# Reading the Interface of a Minibinder and a Bacterial ACT Domain

The surface this binder covers includes the edge of a β-sheet, the adjoining face of that sheet and a neighboring helix. It belongs to a bacterial ACT domain-containing protein.

Target sequence: MALKVAKMDLWVASIKDEPGALAKKLSLLAQAGANLSFFMARRTPEKRGRGAVFLSGIHGAKQFAAARKAGLRRSKSIHALRVEGPNKPGVGACITCALAEASINLRGMSAAVIGRKFVAHLALDSAATVTKAARLLRKL

Starting minibinder, 82 residues: HRTAFDALFEFRAAPFREGQVLNYFHEPAPDGSPESSRVTIDVSARRGDRTLSLSYEGSATFENVRRFFRRAARELREFYAQ

Folding the sequences together gives this model.
């Protein structure tokens, strides 16, 4: 199984859980020419009425400035991998099994199938863990 | 001692199909307790104009997360069988 595995920089912000809060941030990024490679938004259970946004695909000074204007900051505590390849039966189980056998817990996972392709984004707690996970997943 | 991640791992019976999305996020409590830790899970699927959307937000205990994933696997199976 030939999986493509790439490290990603994550940008993070807290948002209000209200109409338009996310769209405002995305508009600033789009105006700067950002073509996001990853996007996830979720509620933060410990802060009612608020959510967190995680995204990647920000490149260059213009987009960095737009991201900071949108209230995003580059995360130093959450590290990510993008994993993609053909969507074969059991690919998700193979990924999670390899991580579990190496005692690697996920901070987060976003996975989708588009056409015949599987794409997953894995959030991990450290750069060292990302490097370890990338090595394991490339051997699948 | 089984964790929320072990429940995610057991969710192998729900292979990813076209139009399916899984989002899983784990926020550990400072003390590491699963009861105080939180997990947010979104499972969705789309086929043409039909959609399925399931969410879990709560404690990160193995039993709570496994219960959600067993429900999600069942509903996904039914959704794609239609």
């Amino acid at each position: 199984m030939a999986l493509k595995v790439a490290k990603m920089d994550l940008w993070v912000a807290s948002i209000k859980d209200e109409p338009g809060a996310l769209a405002k941030k995305l508009s600033l990024l789009a105006q700067a020419g950002a073509n996001l490679s990853f996007f996830m938004a979720r509620r933060t259970p410990e802060k009612r009425g608020r959510g967190a946004v995680f995204l990647s695909g920000i490149h260059g000074a213009k987009q960095f400035a737009a991201a900071r204007k949108a209230g995003l900051r580059r995360s130093k505590s959450i590290h990510a991998l993008r994993v993609e390849g053909p969507n074969k039966p059991g690919v998700g189980a193979c990924i999670t099994c390899a991580l579990a056998e190496a005692s690697i817990n996920l901070r987060g996972m976003s996975a989708a199938v588009i056409g015949r392709k599987f794409v997953a984004h894995l959030a991990l707690d450290s750069a060292a863990t990302v490097t370890k996970a990338a090595r394991l997943l490339r051997k699948l | 001692h089984r964790t929320a991640f072990d429940a995610l791992f057991e969710f192998r019976a729900a292979p990813f199909r076209e139009g399916q999305v899984l989002n899983y996020f784990h926020e550990p409590a400072p003390d590491g307790s699963p009861e105080s830790s939180r997990v947010t899970i979104d499972v969705s699927a789309r086929r043409g104009d039909r959609t399925l959307s399931l969410s879990y937000e709560g404690s990160a205990t193995f039993e709570n997360v496994r219960r959600f994933f067993r429900r999600a696997a069942r509903e996904l199976r039914e959704f794609y069988a239609q």

The binder's first strand pairs with the target's edge strand, R107 to V113, while its first helix lies against the target's helix. The structures and binding outcomes here are all predicted computationally, not measured. Each mutant carries one substitution and is compared with the template, the best design so far.

## F25->D

Binder F25, in the first strand, lies near two target arginines. Does aspartate suit that spot?

Result: F25->D is disfavored by the calculation. Phenylalanine rests against target M40, R42, F54 and R107, whereas the mutant cannot be placed reliably. A complementary charge probably cannot replace the ring's nonpolar surface.

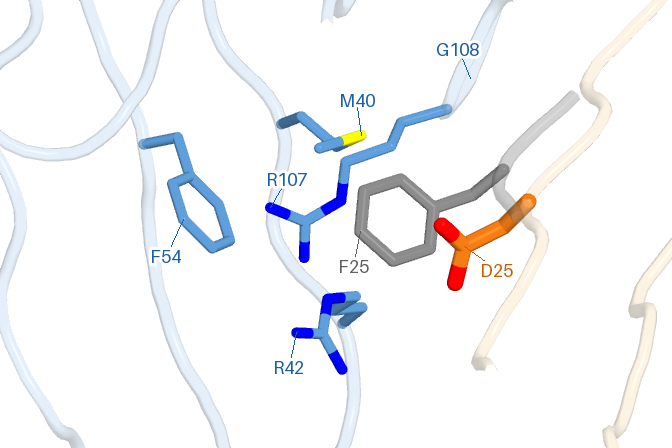
F25->D, with the old side chain in gray, the new one in orange, and target M40, R42, F54 and R107 in blue. Dashes in these pictures mark polar contacts in a single prediction; only those that persist from model to model count as bonds in the text.

## F25->R

What about the longer, positively charged arginine?

Result: F25->R is predicted to be damaging, so phenylalanine stays. With no dependable model of the complex, we can only infer that arginine matches target M40 and F54 poorly and is repelled by R42 and R107.

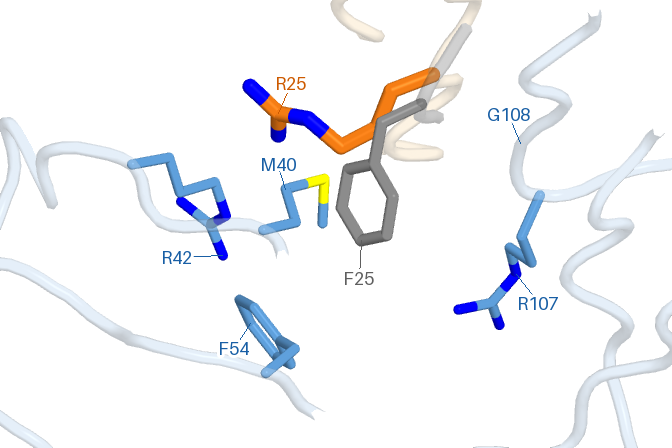
F25->R among target M40, R42, F54 and R107.

## Y24->N

Can asparagine stand in for the binder's neighboring tyrosine?

Result: The calculation disfavors Y24->N. Tyrosine lies over target G108 and shares a backbone hydrogen bond with M109, but the mutant's placement is uncertain. Glycine leaves room for a flat ring, which the small, polar asparagine probably cannot imitate.

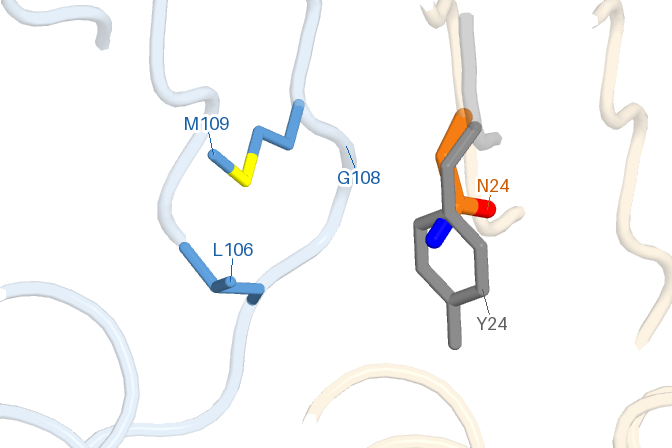
Y24->N beside target L106, G108 and M109.

## V21->E

How does a negative charge fare earlier in the binder's strand?

Result: V21->E is predicted to be tolerated, and the template stands. Valine grazes target A111 and A112, while glutamate settles against A112. Binder F9 and E18 also gain contacts with target A93 and G115, respectively, without a clear net benefit.

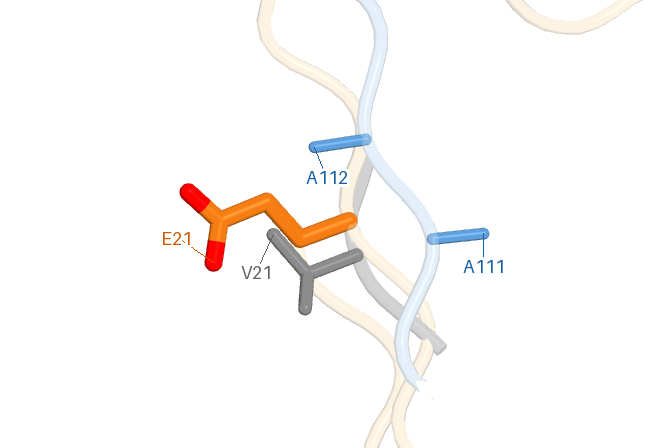
V21->E next to target A111 and A112.

## F25->W

What happens with a larger aromatic ring at binder position 25?

Result: F25->W is strongly favored by the calculation and becomes the template. Tryptophan keeps the contacts with target M40, R42, F54 and R107 and extends to I78, G108 and A123. Its broad indole appears to fill this patch more completely, offering a nonpolar face that aspartate and arginine lack. Elsewhere, binder N23 meets target M40, and binder E27 no longer sits near the like charge of target E46.

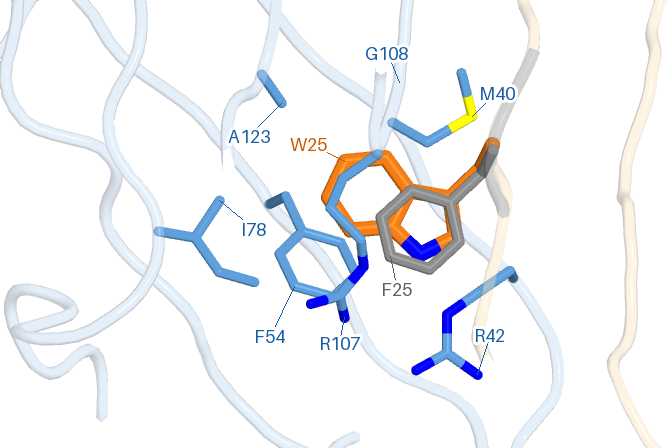
F25->W with target M40, R42, F54, I78, R107, G108 and A123.

## N23->F

Does binder position 23, on the same face of the strand, also suit a ring?

Result: N23->F is predicted to be damaging. Asparagine touches target M40 and hydrogen-bonds to S110. Phenylalanine contacts target F38, M40 and S110 but cannot make that bond, and binder F16 loses touch with target A112. These losses may outweigh the added nonpolar contact.

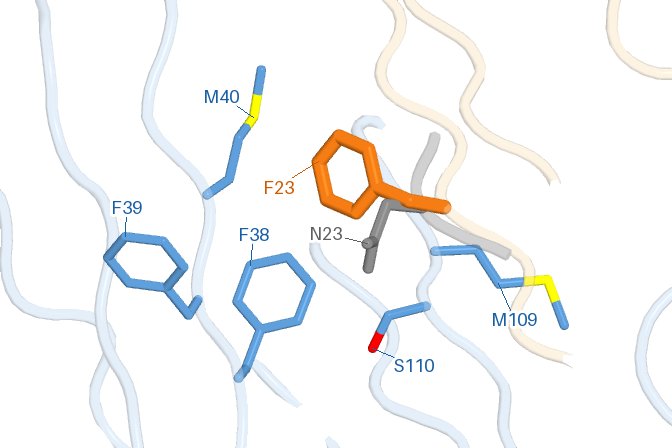
N23->F near target F38, M40 and S110.

## V21->Y

And what of tyrosine in place of binder V21?

Result: The calculation disfavors V21->Y. Valine's light touch on target A111 and A112 gives way to contact with S110, which loses its hydrogen bond to binder N23. Since glutamate is tolerated here on the earlier template, the trouble may be the ring's bulk.

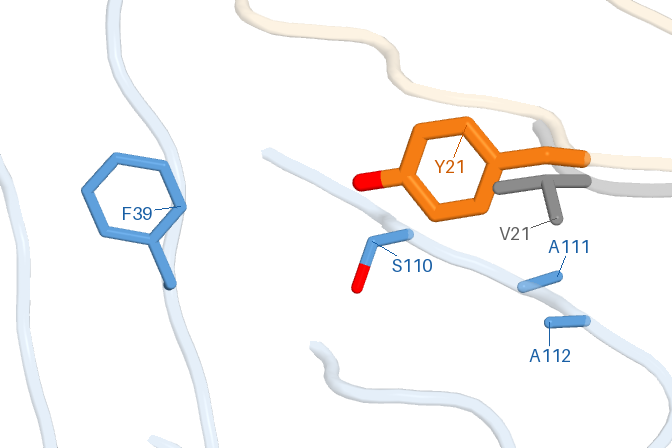
V21->Y alongside target F39, S110, A111 and A112.

## F9->T

Turning to the binder's first helix, what follows when F9 shrinks to threonine?

Result: F9->T is predicted to be advantageous and joins W25 in the template. Phenylalanine contacts target T96 and C97, and threonine only T96. However, binder F5 now reaches target L99 and N105, and binder L8 reaches target T96. Although some other contacts are lost, the smaller side chain may let the helices settle together better.

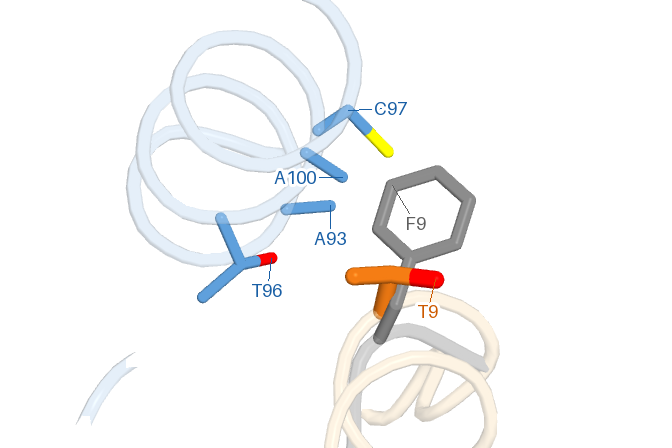
F9->T facing target A93, T96, C97 and A100.

## F5->Q

Can polar glutamine replace binder F5, one helical turn away?

Result: The calculation is indifferent to F5->Q, so the template keeps F5. The ring lies against target T96, L99, A100, N105 and L106. Glutamine retains the L106 contact and hydrogen-bonds to the target backbone at I104 and L106, while binder T9 gains a hydrogen bond to target T96. Polar bonds plausibly offset the lost packing.

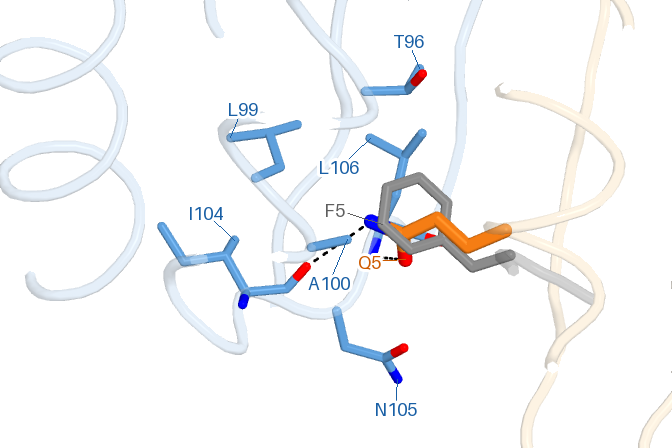
F5->Q with target T96, L99, A100, I104, N105 and L106.

## Y24->I

Isoleucine is nonpolar and common in strands. How does it serve at binder position 24?

Result: Y24->I is strongly disfavored by the calculation. The backbone bond to target M109 survives, but this residue's contact with G108 disappears. Binder F5 meets target G108 instead and leaves L99, A100 and N105. Taken with the asparagine mutant, this suggests that tyrosine's shape matters and that strand pairing alone is insufficient.

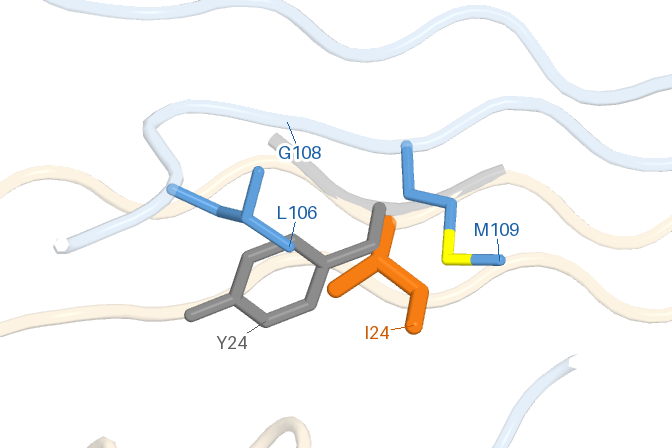
Y24->I beside target L106, G108 and M109.

## R17->D

Does reversing a charge in the binder's loop matter?

Result: R17->D is predicted to be neutral and is not carried forward. Both residues only brush target N87 and V113, so their charge probably matters little. A backbone hydrogen bond gained between binder Q20 and target V113 brings no evident advantage.

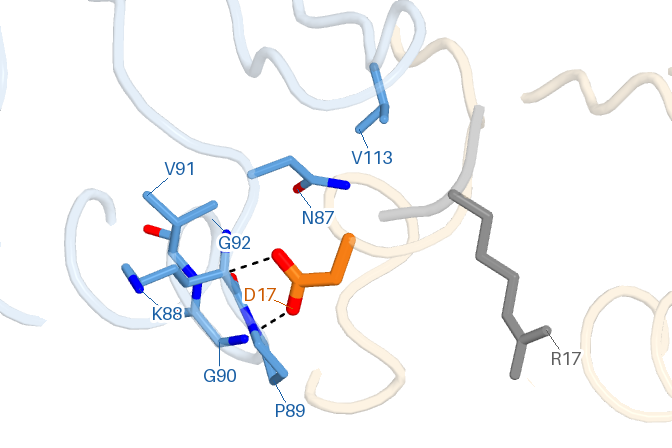
R17->D near target N87 and V113, with the old binder superimposed on the new pose.

## R12->L

What does leucine do in place of R12 in the binder's first helix?

Result: The calculation favors R12->L, which enters the template. Arginine has no persistent target partner, whereas leucine nestles against target G92, A93 and M109. A compact hydrocarbon side chain likely suits this uncharged patch between helix and strand. Binder T9 also gains contact with target A93 and exchanges its packing against T96 for a hydrogen bond.

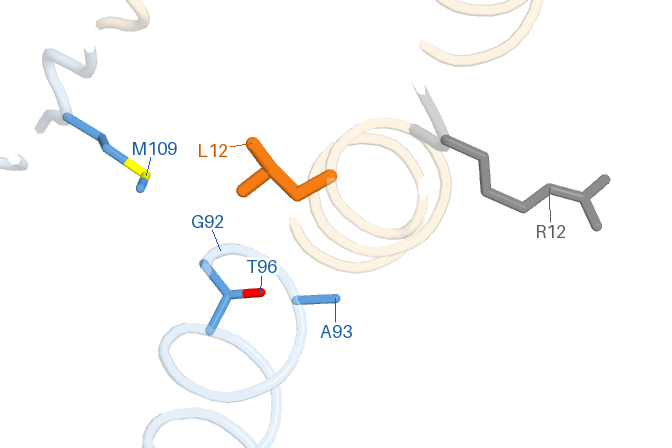
R12->L with target G92, A93, T96 and M109, the old binder overlaid on the new pose.

## L22->M

Does flexible methionine make a difference at binder strand position 22?

Result: L22->M is predicted to be tolerated, leaving the template unchanged. Both residues form the backbone bond to target A111. Methionine adds contact with target M109, but binder F16 loses target A112, and the two effects may cancel.

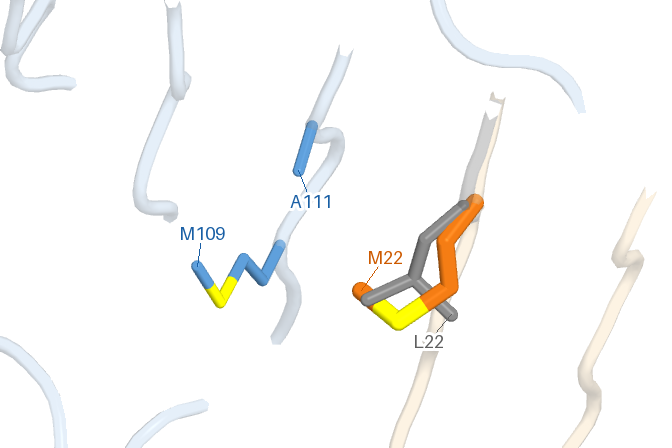
L22->M next to target M109 and A111.

## A13->I

What if A13 in the binder's helix grows to isoleucine?

Result: A13->I makes little difference to the prediction, and alanine stays. Alanine skims target G90 and A93, and isoleucine skims these and P89. The extra bulk apparently finds no snug place to sit.

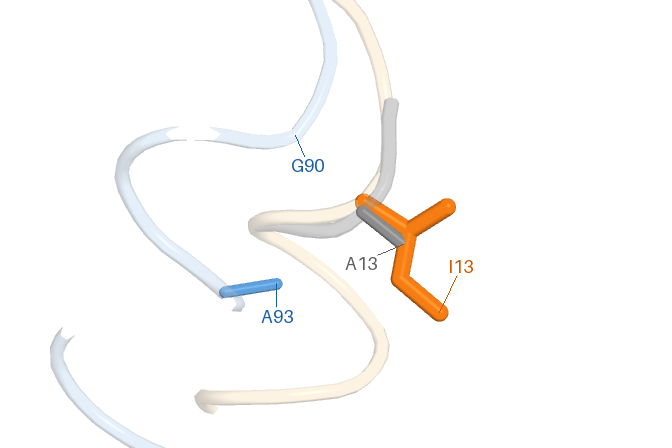
A13->I opposite target G90 and A93.

## F5->I

How does a branched aliphatic side chain compare with the ring of binder F5?

Result: The calculation rates F5->I about level with the template, which is retained. Of phenylalanine's target partners T96, L99, A100 and L106, isoleucine keeps only L106. Binder L8 picks up target T96, perhaps compensating. As with glutamine, the ring seems dispensable.

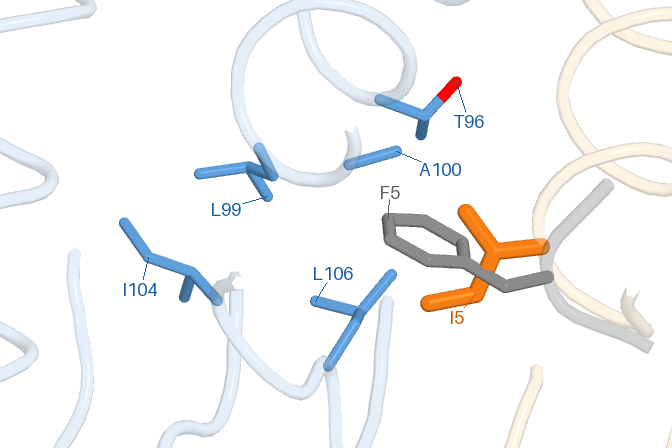
F5->I among target T96, L99, A100 and L106.

## F16->M

Can methionine take over from F16 in the binder's loop?

Result: F16->M is predicted to be tolerated but is not adopted. The backbone hydrogen bond to target N87 and the contacts with A111 and F118 persist, while those with A112 and V113 lapse. What remains is apparently enough.

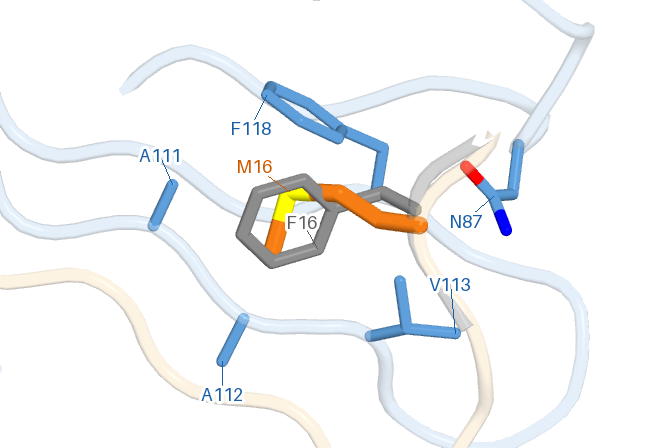
F16->M with target N87, A111, A112, V113 and F118.

## What the target asks of a binder

The best design of the series combines F25->W, F9->T and R12->L. The calculation strongly favors it over the start and models its interface with confidence.

Final sequence: HRTAFDALTEFLAAPFREGQVLNYWHEPAPDGSPESSRVTIDVSARRGDRTLSLSYEGSATFENVRRFFRRAARELREFYAQ

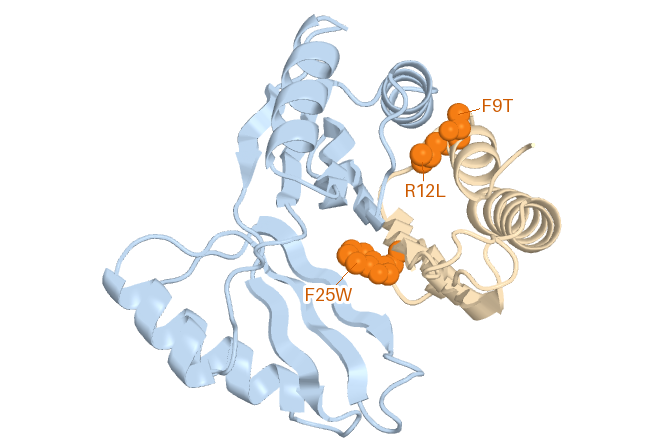
The final complex, with the target in pale blue, the binder in pale orange and side chains that differ from the start as orange spheres.

The predictions favor a binder strand whose positions 22, 24 and 26 pair with the backbone of target A111, M109 and R107. Two aromatic residues appear to anchor it: tryptophan at 25, on the patch around target M40 and F54, and tyrosine at 24, near target G108. Nearby, binder E27 forms modelled salt bridges with target R42 and R107.

On the binder's helix, the predictions prefer small threonine at 9, facing target T96, and nonpolar leucine at 12, against target G92, A93 and M109. Binder positions 5 and 16 contribute contacts but allow alternatives: glutamine or isoleucine at 5, and methionine at 16. Positions 13, 17 and 22 are indifferent to the substitutions tried.

The choices to avoid, according to the calculation, are charged side chains at binder position 25, asparagine or isoleucine at 24, and bulky rings at 21 or 23.